Interviewer: What is the target, and where does the binder sit?

Designer: The target is a DUF402 domain-containing protein from Moraxella catarrhalis. A nanobody is modelled across an acidic helical stretch, neighbouring strands and surrounding loops, mainly using its CDR1 and CDR3 loops. All structures and binding effects here are computed, not measured.

Interviewer: The target sequence is: MIVKFIARNNQYNDWLIKDKLYIVLDIYFNFYDKKIEIVVKSEDNHTPYVFDLSDFEIINSDLPQNWNFILHDNESVSLRPKEFLNEFWEEFHDGNPEYEKIFWDVYRKLEEFYIAQALFL

The starting nanobody is: QVQLVESGGGLVQAGGSLRLSCAVSGRTSAINTMGWFRQAPGKEREFVAGINWKDGDTYVADSAKGRFTISRDNAKNSVYLQMDSLKPEDTALYYCAASLFQMPFDNFRASRADYWGQGTQVTVSS

Folding the sequences together gives this model.
């Protein structure tokens, strides 16, 4: 999924640029709070951050085939790349070089997927 | 994995002070955000205060603004909630929470916490 940051105020100025496009890395459907939350690679040293989808415009709603559906114990739902399952985010944020490599390999594959769609549309 | 253990709760008179502590153990370098939530009987769990590990930025919910202060001690892997000018309305079970992600504090909801403590009871008598 590709989203554009709409920036209604100064809320995220240190993390996101107004009208810039971002690749969505993880989607969380919060049925309790009635929110949809996304992970994007921020402007703050490429650090992945969680944001509210309502602060964005969806530009491309397509997901690659290797995204998995996860039902959590609290009945919330996630959609994410298969590589980001299990302890991936814990290992990545711990600074494990193997998981940092996996992150960037997945990120480049996502870029290629959306670039290829733009070239054929 | 990450474990969170709260301490410092108890019974206090209105206008009094308490300091809650949250000890963090396990893969503590994976944590990017920590906060305090509370739940009063018959109410939903609500955000109280949060701190970002990376830059040390803090936020306190409007109900506690000017009375509560969140802080950290990286050497002890601990987060503190200093609660001053306590009111009977502050009576709740207080939870420490942690997230693997950084996030804006208006987006730090209970459902986004990756780890929780067991909670510590705070009771404020009139």
């Amino acid at each position: 999924m590709i989203v554009k940051f709409i920036a209604r105020n100064n809320q995220y100025n240190d993390w996101l640029i107004k009208d810039k496009l971002y690749i969505v890395l993880d989607i969380y459907f919060n049925f309790y709070d009635k929110k949809i939350e996304i992970v994007v690679k921020s402007e703050d040293n490429h650090t992945p951050y969680v944001f509210d989808l309502s602060d964005f415009e969806i530009i491309n709603s397509d997901l690659p085939q290797n995204w998995n559906f996860i039902l959590h114990d609290n009945e919330s739902v996630s959609l994410r790349p298969k590589e980001f399952l299990n302890e991936f985010w814990e290992e990545f944020h711990d600074g494990n070089p193997e998981y940092e490599k996996i992150f960037w390999d997945v990120y480049r594959k996502l870029e290629e997927f959306y670039i290829a769609q733009a070239l054929f549309l | 994995q990450v474990q969170l253990v709260e301490s410092g709760g108890g019974l206090v008179q209105a206008g009094g002070s308490l300091r809650l502590s949250c000890a963090v153990s396990g893969r503590t370098s994976a944590i990017n955000t920590m906060g305090w939530f509370r739940q009063a009987p018959g109410k939903e769990r609500e955000f109280v205060a949060g701190i970002n590990w990376k830059d040390g930025d803090t936020y306190v919910a409007d109900s506690a603004k000017g009375r509560f202060t969140i802080s950290r001690d990286n050497a002890k892997n601990s987060v503190y909630l200093q609660m001053d000018s306590l009111k009977p309305e502050d009576t709740a079970l207080y939870y420490c929470a942690a997230s693997l992600f950084q996030m804006p504090f208006d987006n730090f909801r209970a459902s986004r916490a990756d780890y929780w403590g067991q909670g510590t009871q705070v009771t404020v008598s009139s």

Numbering is sequential along each chain, not by an antibody scheme. Our template is always the best design so far. How does mutating the binder's phenylalanine 101 to histidine and aspartate 106 to threonine change affinity?

Designer: Phe101 rests on the target's Val39, Pro48, Val50 and Trp89, while Asp106 hydrogen-bonds to target Gln11. The pair probably lowers affinity, so the template stays. No reliable bound arrangement emerges. Polar histidine may suit that greasy patch poorly, but either mutation could be responsible.

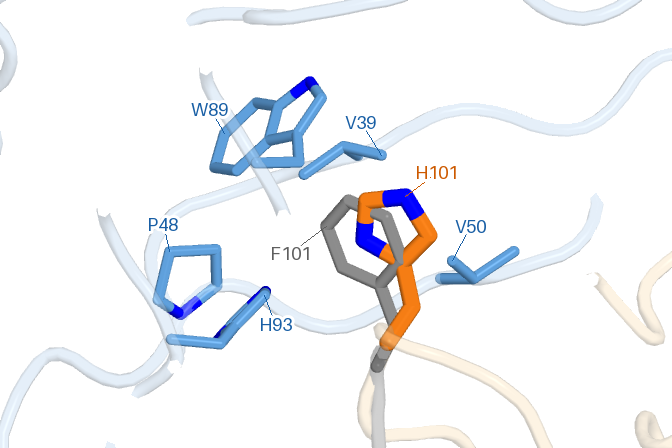
Phenylalanine 101 (gray) to histidine (orange), with target Val39, Pro48, Val50, Trp89 and His93 in blue. Each close-up shows one of several predicted models, with close polar atoms joined by dashes; the discussion ignores those that don't recur across predictions.

Interviewer: Any binding penalty from aspartate 106 to isoleucine, which gives up that bond to target Gln11?

Designer: None; it's a predicted bonus, and this becomes the template. Ile106 only grazes target Gln11 and Tyr12, so new packing hardly explains it. Perhaps the hydrogen bond doesn't repay the cost of partly removing aspartate from water.

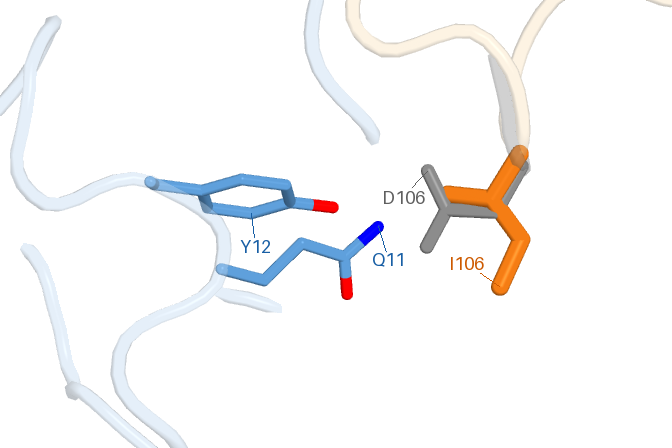
Aspartate 106 to isoleucine, beside target Gln11 and Tyr12.

Interviewer: Does arginine 112 to lysine leave binding unchanged?

Designer: Arg112 lies against target Tyr28 and Val50 and forms a salt bridge with target Glu37. With lysine, predicted binding falls sharply, so arginine stays. The complex can't be placed with confidence. Since both residues are positive, arginine's flat guanidinium group, with its richer hydrogen bonding, probably matters beyond its charge.

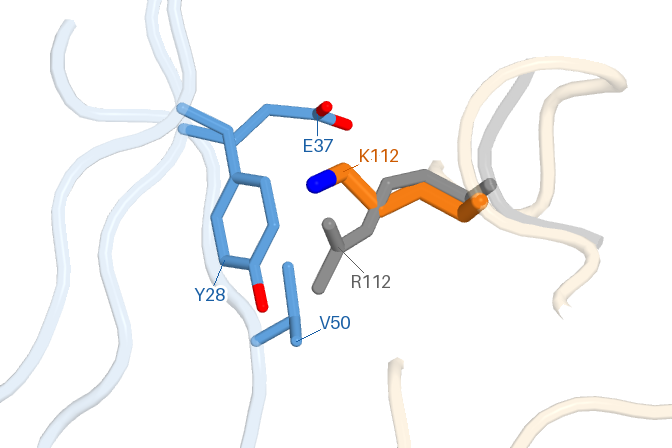
Arginine 112 to lysine, with target Tyr28, Glu37 and Val50.

Interviewer: Would serine 29 to glycine with leucine 100 to isoleucine be worth keeping?

Designer: Ser29 hydrogen-bonds to target Asp94; Leu100 touches target Glu90 and bonds through its backbone to target His93. Yes, modelled binding improves, and both join the template. Ile100 keeps those contacts, Gly29 scarcely meets the helix, and binder Arg27 gains a salt bridge to target Glu87, although binder Tyr115 loses its bond to Glu90. The loops may settle differently, but neither mutation can claim the credit alone.

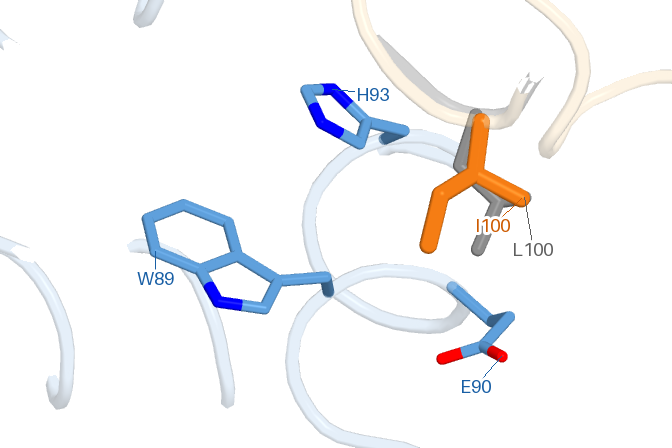
Leucine 100 to isoleucine, near target Trp89, Glu90 and His93.

Interviewer: Would you expect glycine 29 to alanine to loosen the hold?

Designer: Gly29 just brushes target His93 and Asp94. Yes, the predicted hold loosens, and glycine stays. Alanine adds contact with Asp94, but the loop may need a backbone shape that glycine adopts more easily.

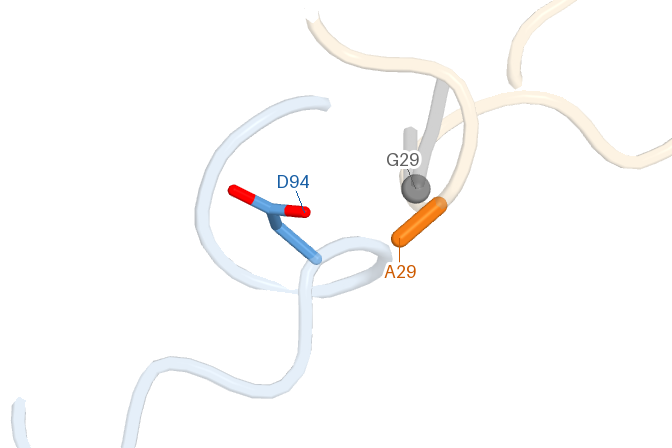
Glycine 29 to alanine, beside target Asp94.

Interviewer: What do phenylalanine 101 to tryptophan and serine 111 to glycine do to affinity?

Designer: Phe101 covers target Val39, Val50 and Trp89; Ser111 hydrogen-bonds to target Asn30 and Asp33. Computed affinity drops greatly, and neither is kept. There is no dependable bound structure, so added bulk and lost hydrogen bonds are both only suspects.

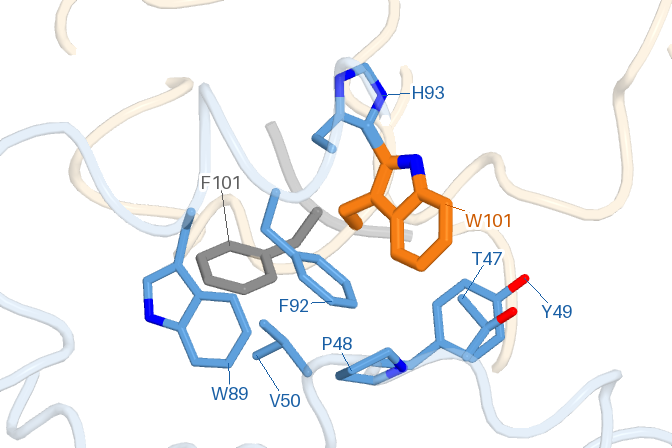
Phenylalanine 101 to tryptophan, with target residues including Val50, Trp89 and Phe92.

Interviewer: Is there a penalty if phenylalanine 101 to tryptophan comes with arginine 27 to isoleucine instead?

Designer: Phe101 starts on the same patch, and Arg27 forms salt bridges with target Glu87, Glu91 and Asp94. No real penalty is predicted, and no bonus, so the template stands. Ile27 loses the bridges, while Trp101 keeps the patch and adds target His93. Those effects might cancel. Tryptophan can apparently fit, which shifts suspicion in the previous design toward losing Ser111.

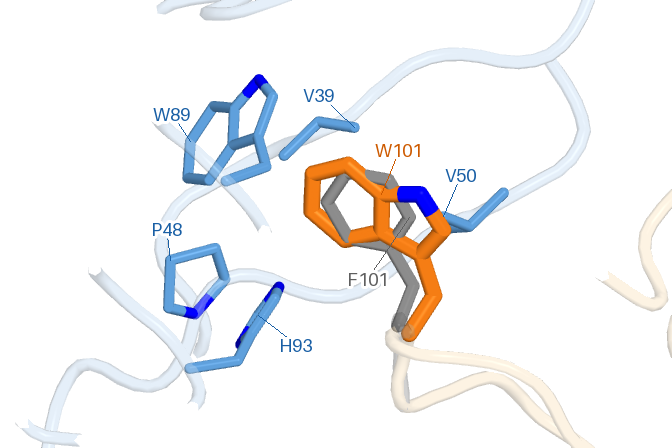
Phenylalanine 101 to tryptophan, among target Val39, Pro48, Val50, Trp89 and His93.

Interviewer: Does binding stay the same with phenylalanine 101 to methionine and glutamine 102 to leucine?

Designer: Next to Phe101's patch, Gln102 touches target Thr47, hydrogen-bonds to target Tyr49 and pairs backbone to backbone with target Val50. No, predicted binding goes up, and both are adopted. Met101 covers the same patch; Leu102 leans on Tyr49 and keeps the backbone bond. Flexible methionine and nonpolar leucine may fit this surface more comfortably, though their contributions can't be separated.

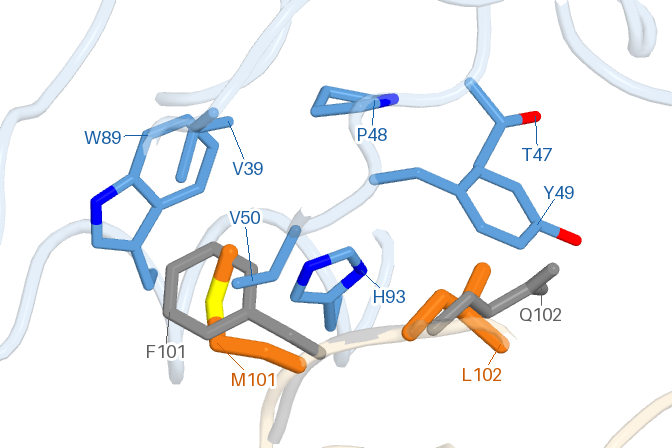
Phenylalanine 101 to methionine and glutamine 102 to leucine, with target residues including Val39, Tyr49, Val50 and Trp89.

Interviewer: Is threonine 33 to isoleucine worth adopting?

Designer: Thr33 has no consistent contact with the target. Yes, computed binding improves, and it enters the template. Ile33 has none either, so contacts don't explain the gain. It might support the binder's own loops.

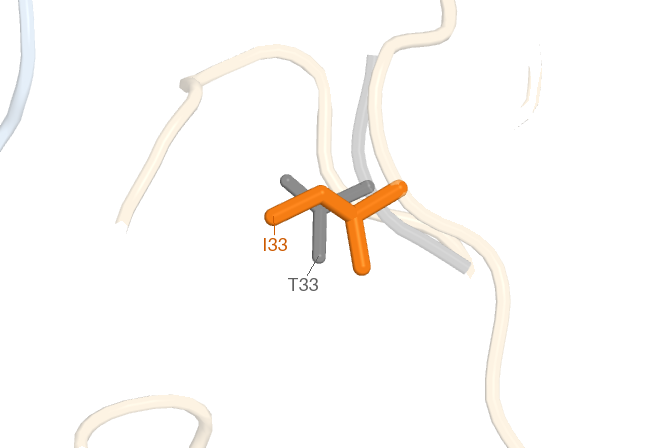
Threonine 33 to isoleucine, with no target residue close enough to draw.

Interviewer: Would leucine 102 to isoleucine loosen the grip on target Tyr49 and Val50?

Designer: No, the modelled hold is about the same, and leucine stays. Isoleucine preserves both the Tyr49 packing and the backbone bond to Val50, suggesting that the exact branching matters little here.

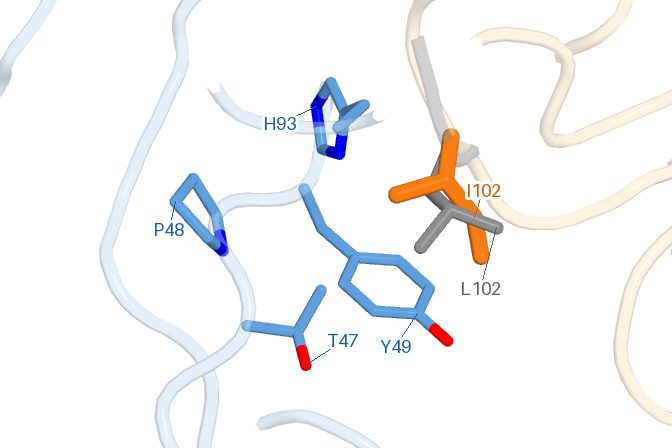
Leucine 102 to isoleucine, near target Thr47, Pro48, Tyr49 and His93.

Interviewer: How does glycine 29 to tyrosine, at the fringe of target His93 and Asp94, change affinity?

Designer: It is predicted to lower it, so the template keeps glycine. The ring finds little contact, and binder Arg27 loses its packing against target Glu90 and Glu91. As with alanine, a side chain here may disturb the loop.

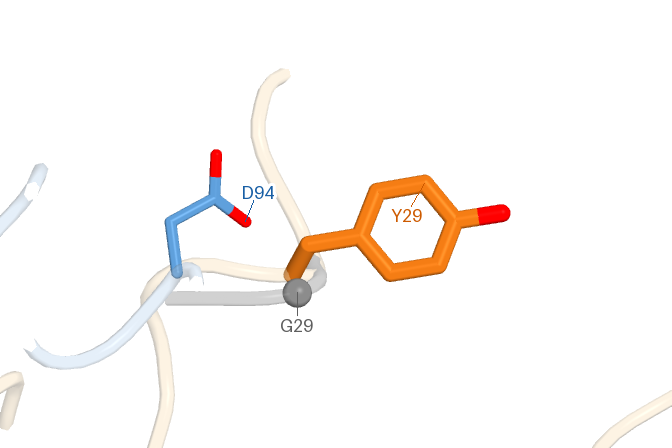
Glycine 29 to tyrosine, beside target Asp94.

Interviewer: Any cost to mutating asparagine 32 to serine?

Designer: Asn32 hydrogen-bonds to target His93. The prediction is a gain, making this the new template. Serine keeps that bond, although binder Met101 slips away from target Val39. The shorter side chain may reach the histidine with less crowding.

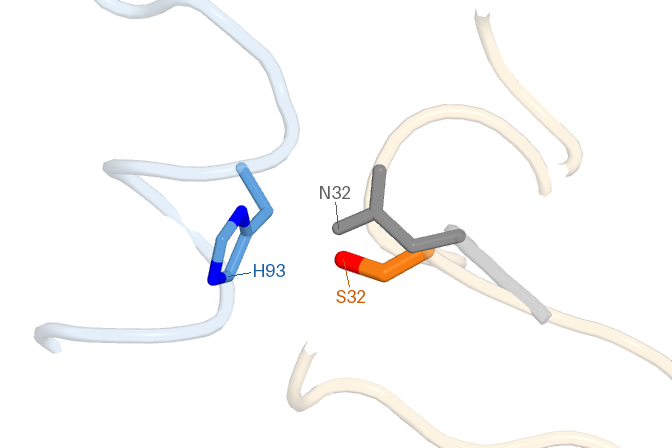
Asparagine 32 to serine, beside target His93.

Interviewer: Does proline 104 to serine leave binding as it is?

Designer: Pro104 nestles against the target's Tyr12, Trp15 and Phe51. No, computed binding goes down, and proline stays. Serine still meets Tyr12 and Trp15 but loses Phe51. Proline's rigid, nonpolar ring probably fills this aromatic cluster better while steadying CDR3.

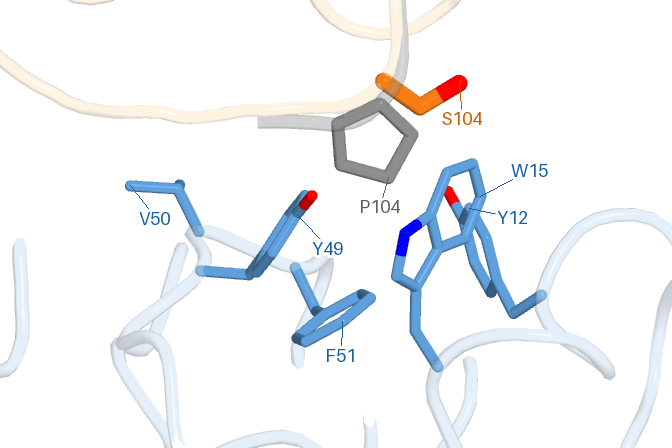
Proline 104 to serine, with target residues including Tyr12, Trp15 and Phe51.

Interviewer: Would you keep serine 32 to phenylalanine, at the position bonded to target His93?

Designer: No, predicted binding declines steeply. Phenylalanine lies against His93 but can't replace the hydrogen bond. Taken with asparagine, this suggests the position prefers something both small and polar.

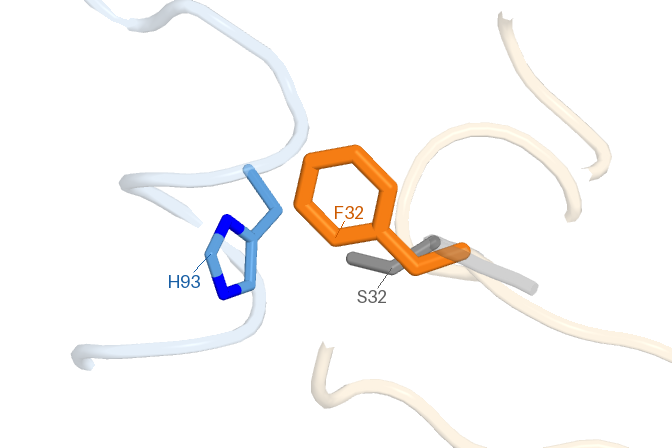
Serine 32 to phenylalanine, beside target His93.

Interviewer: Should alanine 30 to serine weaken the hold?

Designer: Ala30 touches target Glu90. No, the expected hold is essentially unchanged, and alanine stays. Serine makes the same contact, and its hydroxyl seems to add nothing useful.

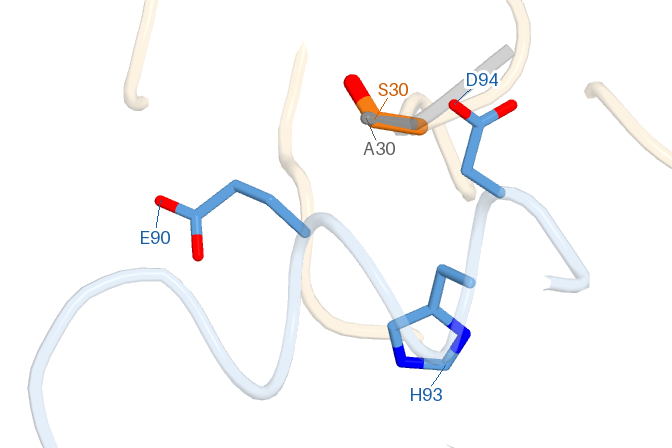
Alanine 30 to serine, near target Glu90, His93 and Asp94.

Interviewer: How does affinity respond to proline 104 to lysine with arginine 112 to phenylalanine?

Designer: Pro104 occupies the aromatic cluster, while Arg112 touches target Tyr28 and bridges to target Glu37. Predicted affinity is far lower, so both mutations are dropped. Lys104 gains a salt bridge to target Asp14 but loses target Phe51. Phe112 keeps the packing without the Glu37 bridge, and binder Ser32 loses its bond to target His93. Either mutation could hurt, given the single replacements at these positions.

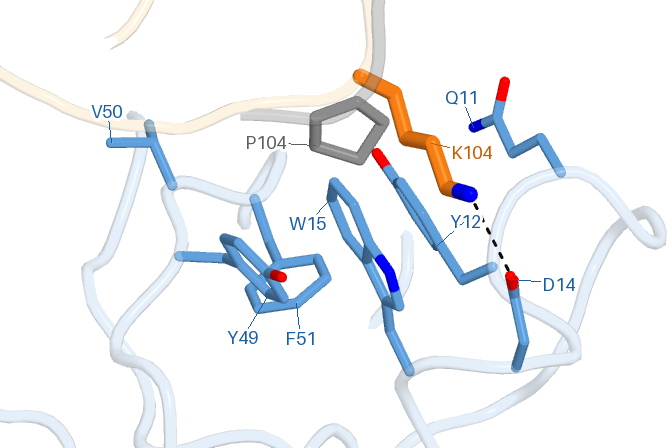
Proline 104 to lysine, with target residues including Tyr12, Asp14, Trp15 and Phe51.

Interviewer: Any penalty from glycine 29 to isoleucine with serine 111 to arginine?

Designer: Gly29 skims the helix; Ser111 bonds to target Asn30 and Asp33 and touches target Tyr32. Yes, a large computed penalty, and the template stands. Ile29 makes little contact. Arg111 forms salt bridges with target Asp73 and Glu75 but gives up serine's bonds to Asn30 and Asp33. Those bridges may be poor compensation, though losing glycine could also account for the damage.

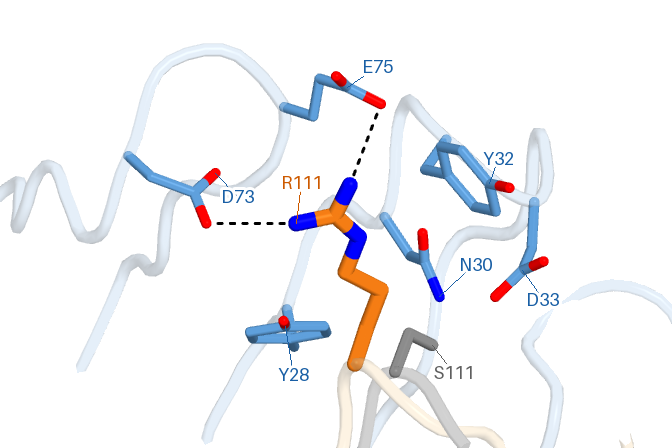
Serine 111 to arginine, with target residues including Asn30, Asp33, Asp73 and Glu75.

Interviewer: Is binding unchanged by asparagine 107 to leucine with arginine 109 to glutamine?

Designer: Asn107 hydrogen-bonds to target Tyr12. Arg109 bridges to target Glu37 and Asp52, despite lying near the target's positive Lys35. No, modelled binding falls a long way, and neither is adopted. Leu107 meets target Phe51 instead, and Gln109 hardly reaches target Asp33. The lost polar interactions probably outweigh any relief from repulsion, though the blame can't be divided.

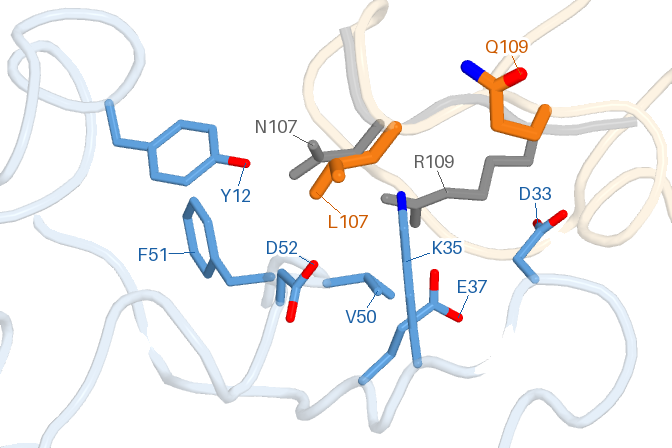
Asparagine 107 to leucine and arginine 109 to glutamine, with target residues including Tyr12, Glu37, Phe51 and Asp52.

Interviewer: Which design comes out best overall?

Designer: The template carrying Gly29, Ser32, Ile33, Ile100, Met101, Leu102 and Ile106. It is predicted to bind far better than the start, with a confidently modelled interface. Its sequence is: QVQLVESGGGLVQAGGSLRLSCAVSGRTGAISIMGWFRQAPGKEREFVAGINWKDGDTYVADSAKGRFTISRDNAKNSVYLQMDSLKPEDTALYYCAASIMLMPFINFRASRADYWGQGTQVTVSS

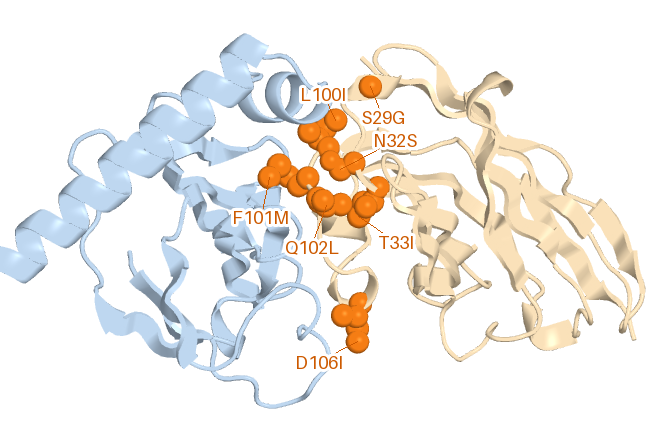
The final complex, with the target pale blue, the binder pale orange and the mutated side chains as orange spheres.

Interviewer: So what does this target want from a binder?

Designer: The predictions favor a nonpolar CDR3 stretch. Ile100 and Met101 cover target Trp89, Met101 and Met103 meet target Val50, and Leu102 or an isoleucine lies on target Tyr49 while its backbone bonds to Val50. Pro104 fits the target's aromatic Tyr12, Trp15 and Phe51.

Beside that, they favor specific polar partners: Asn107 for target Tyr12, Ser111 for target Asn30 and Asp33, and Arg109 and Arg112 for the acidic patch around target Glu37. Of these, only Arg112 is tested alone.

In CDR1, they favor glycine at 29, a small hydrogen-bonding residue at 32 facing target His93, and isoleucine at 33. Arg27 complements the target's acidic helix but may be replaceable.

They argue against a side chain at binder position 29, an aromatic ring at 32, aspartate at 106, and replacing Pro104 or Arg112, even when the arginine's charge is preserved.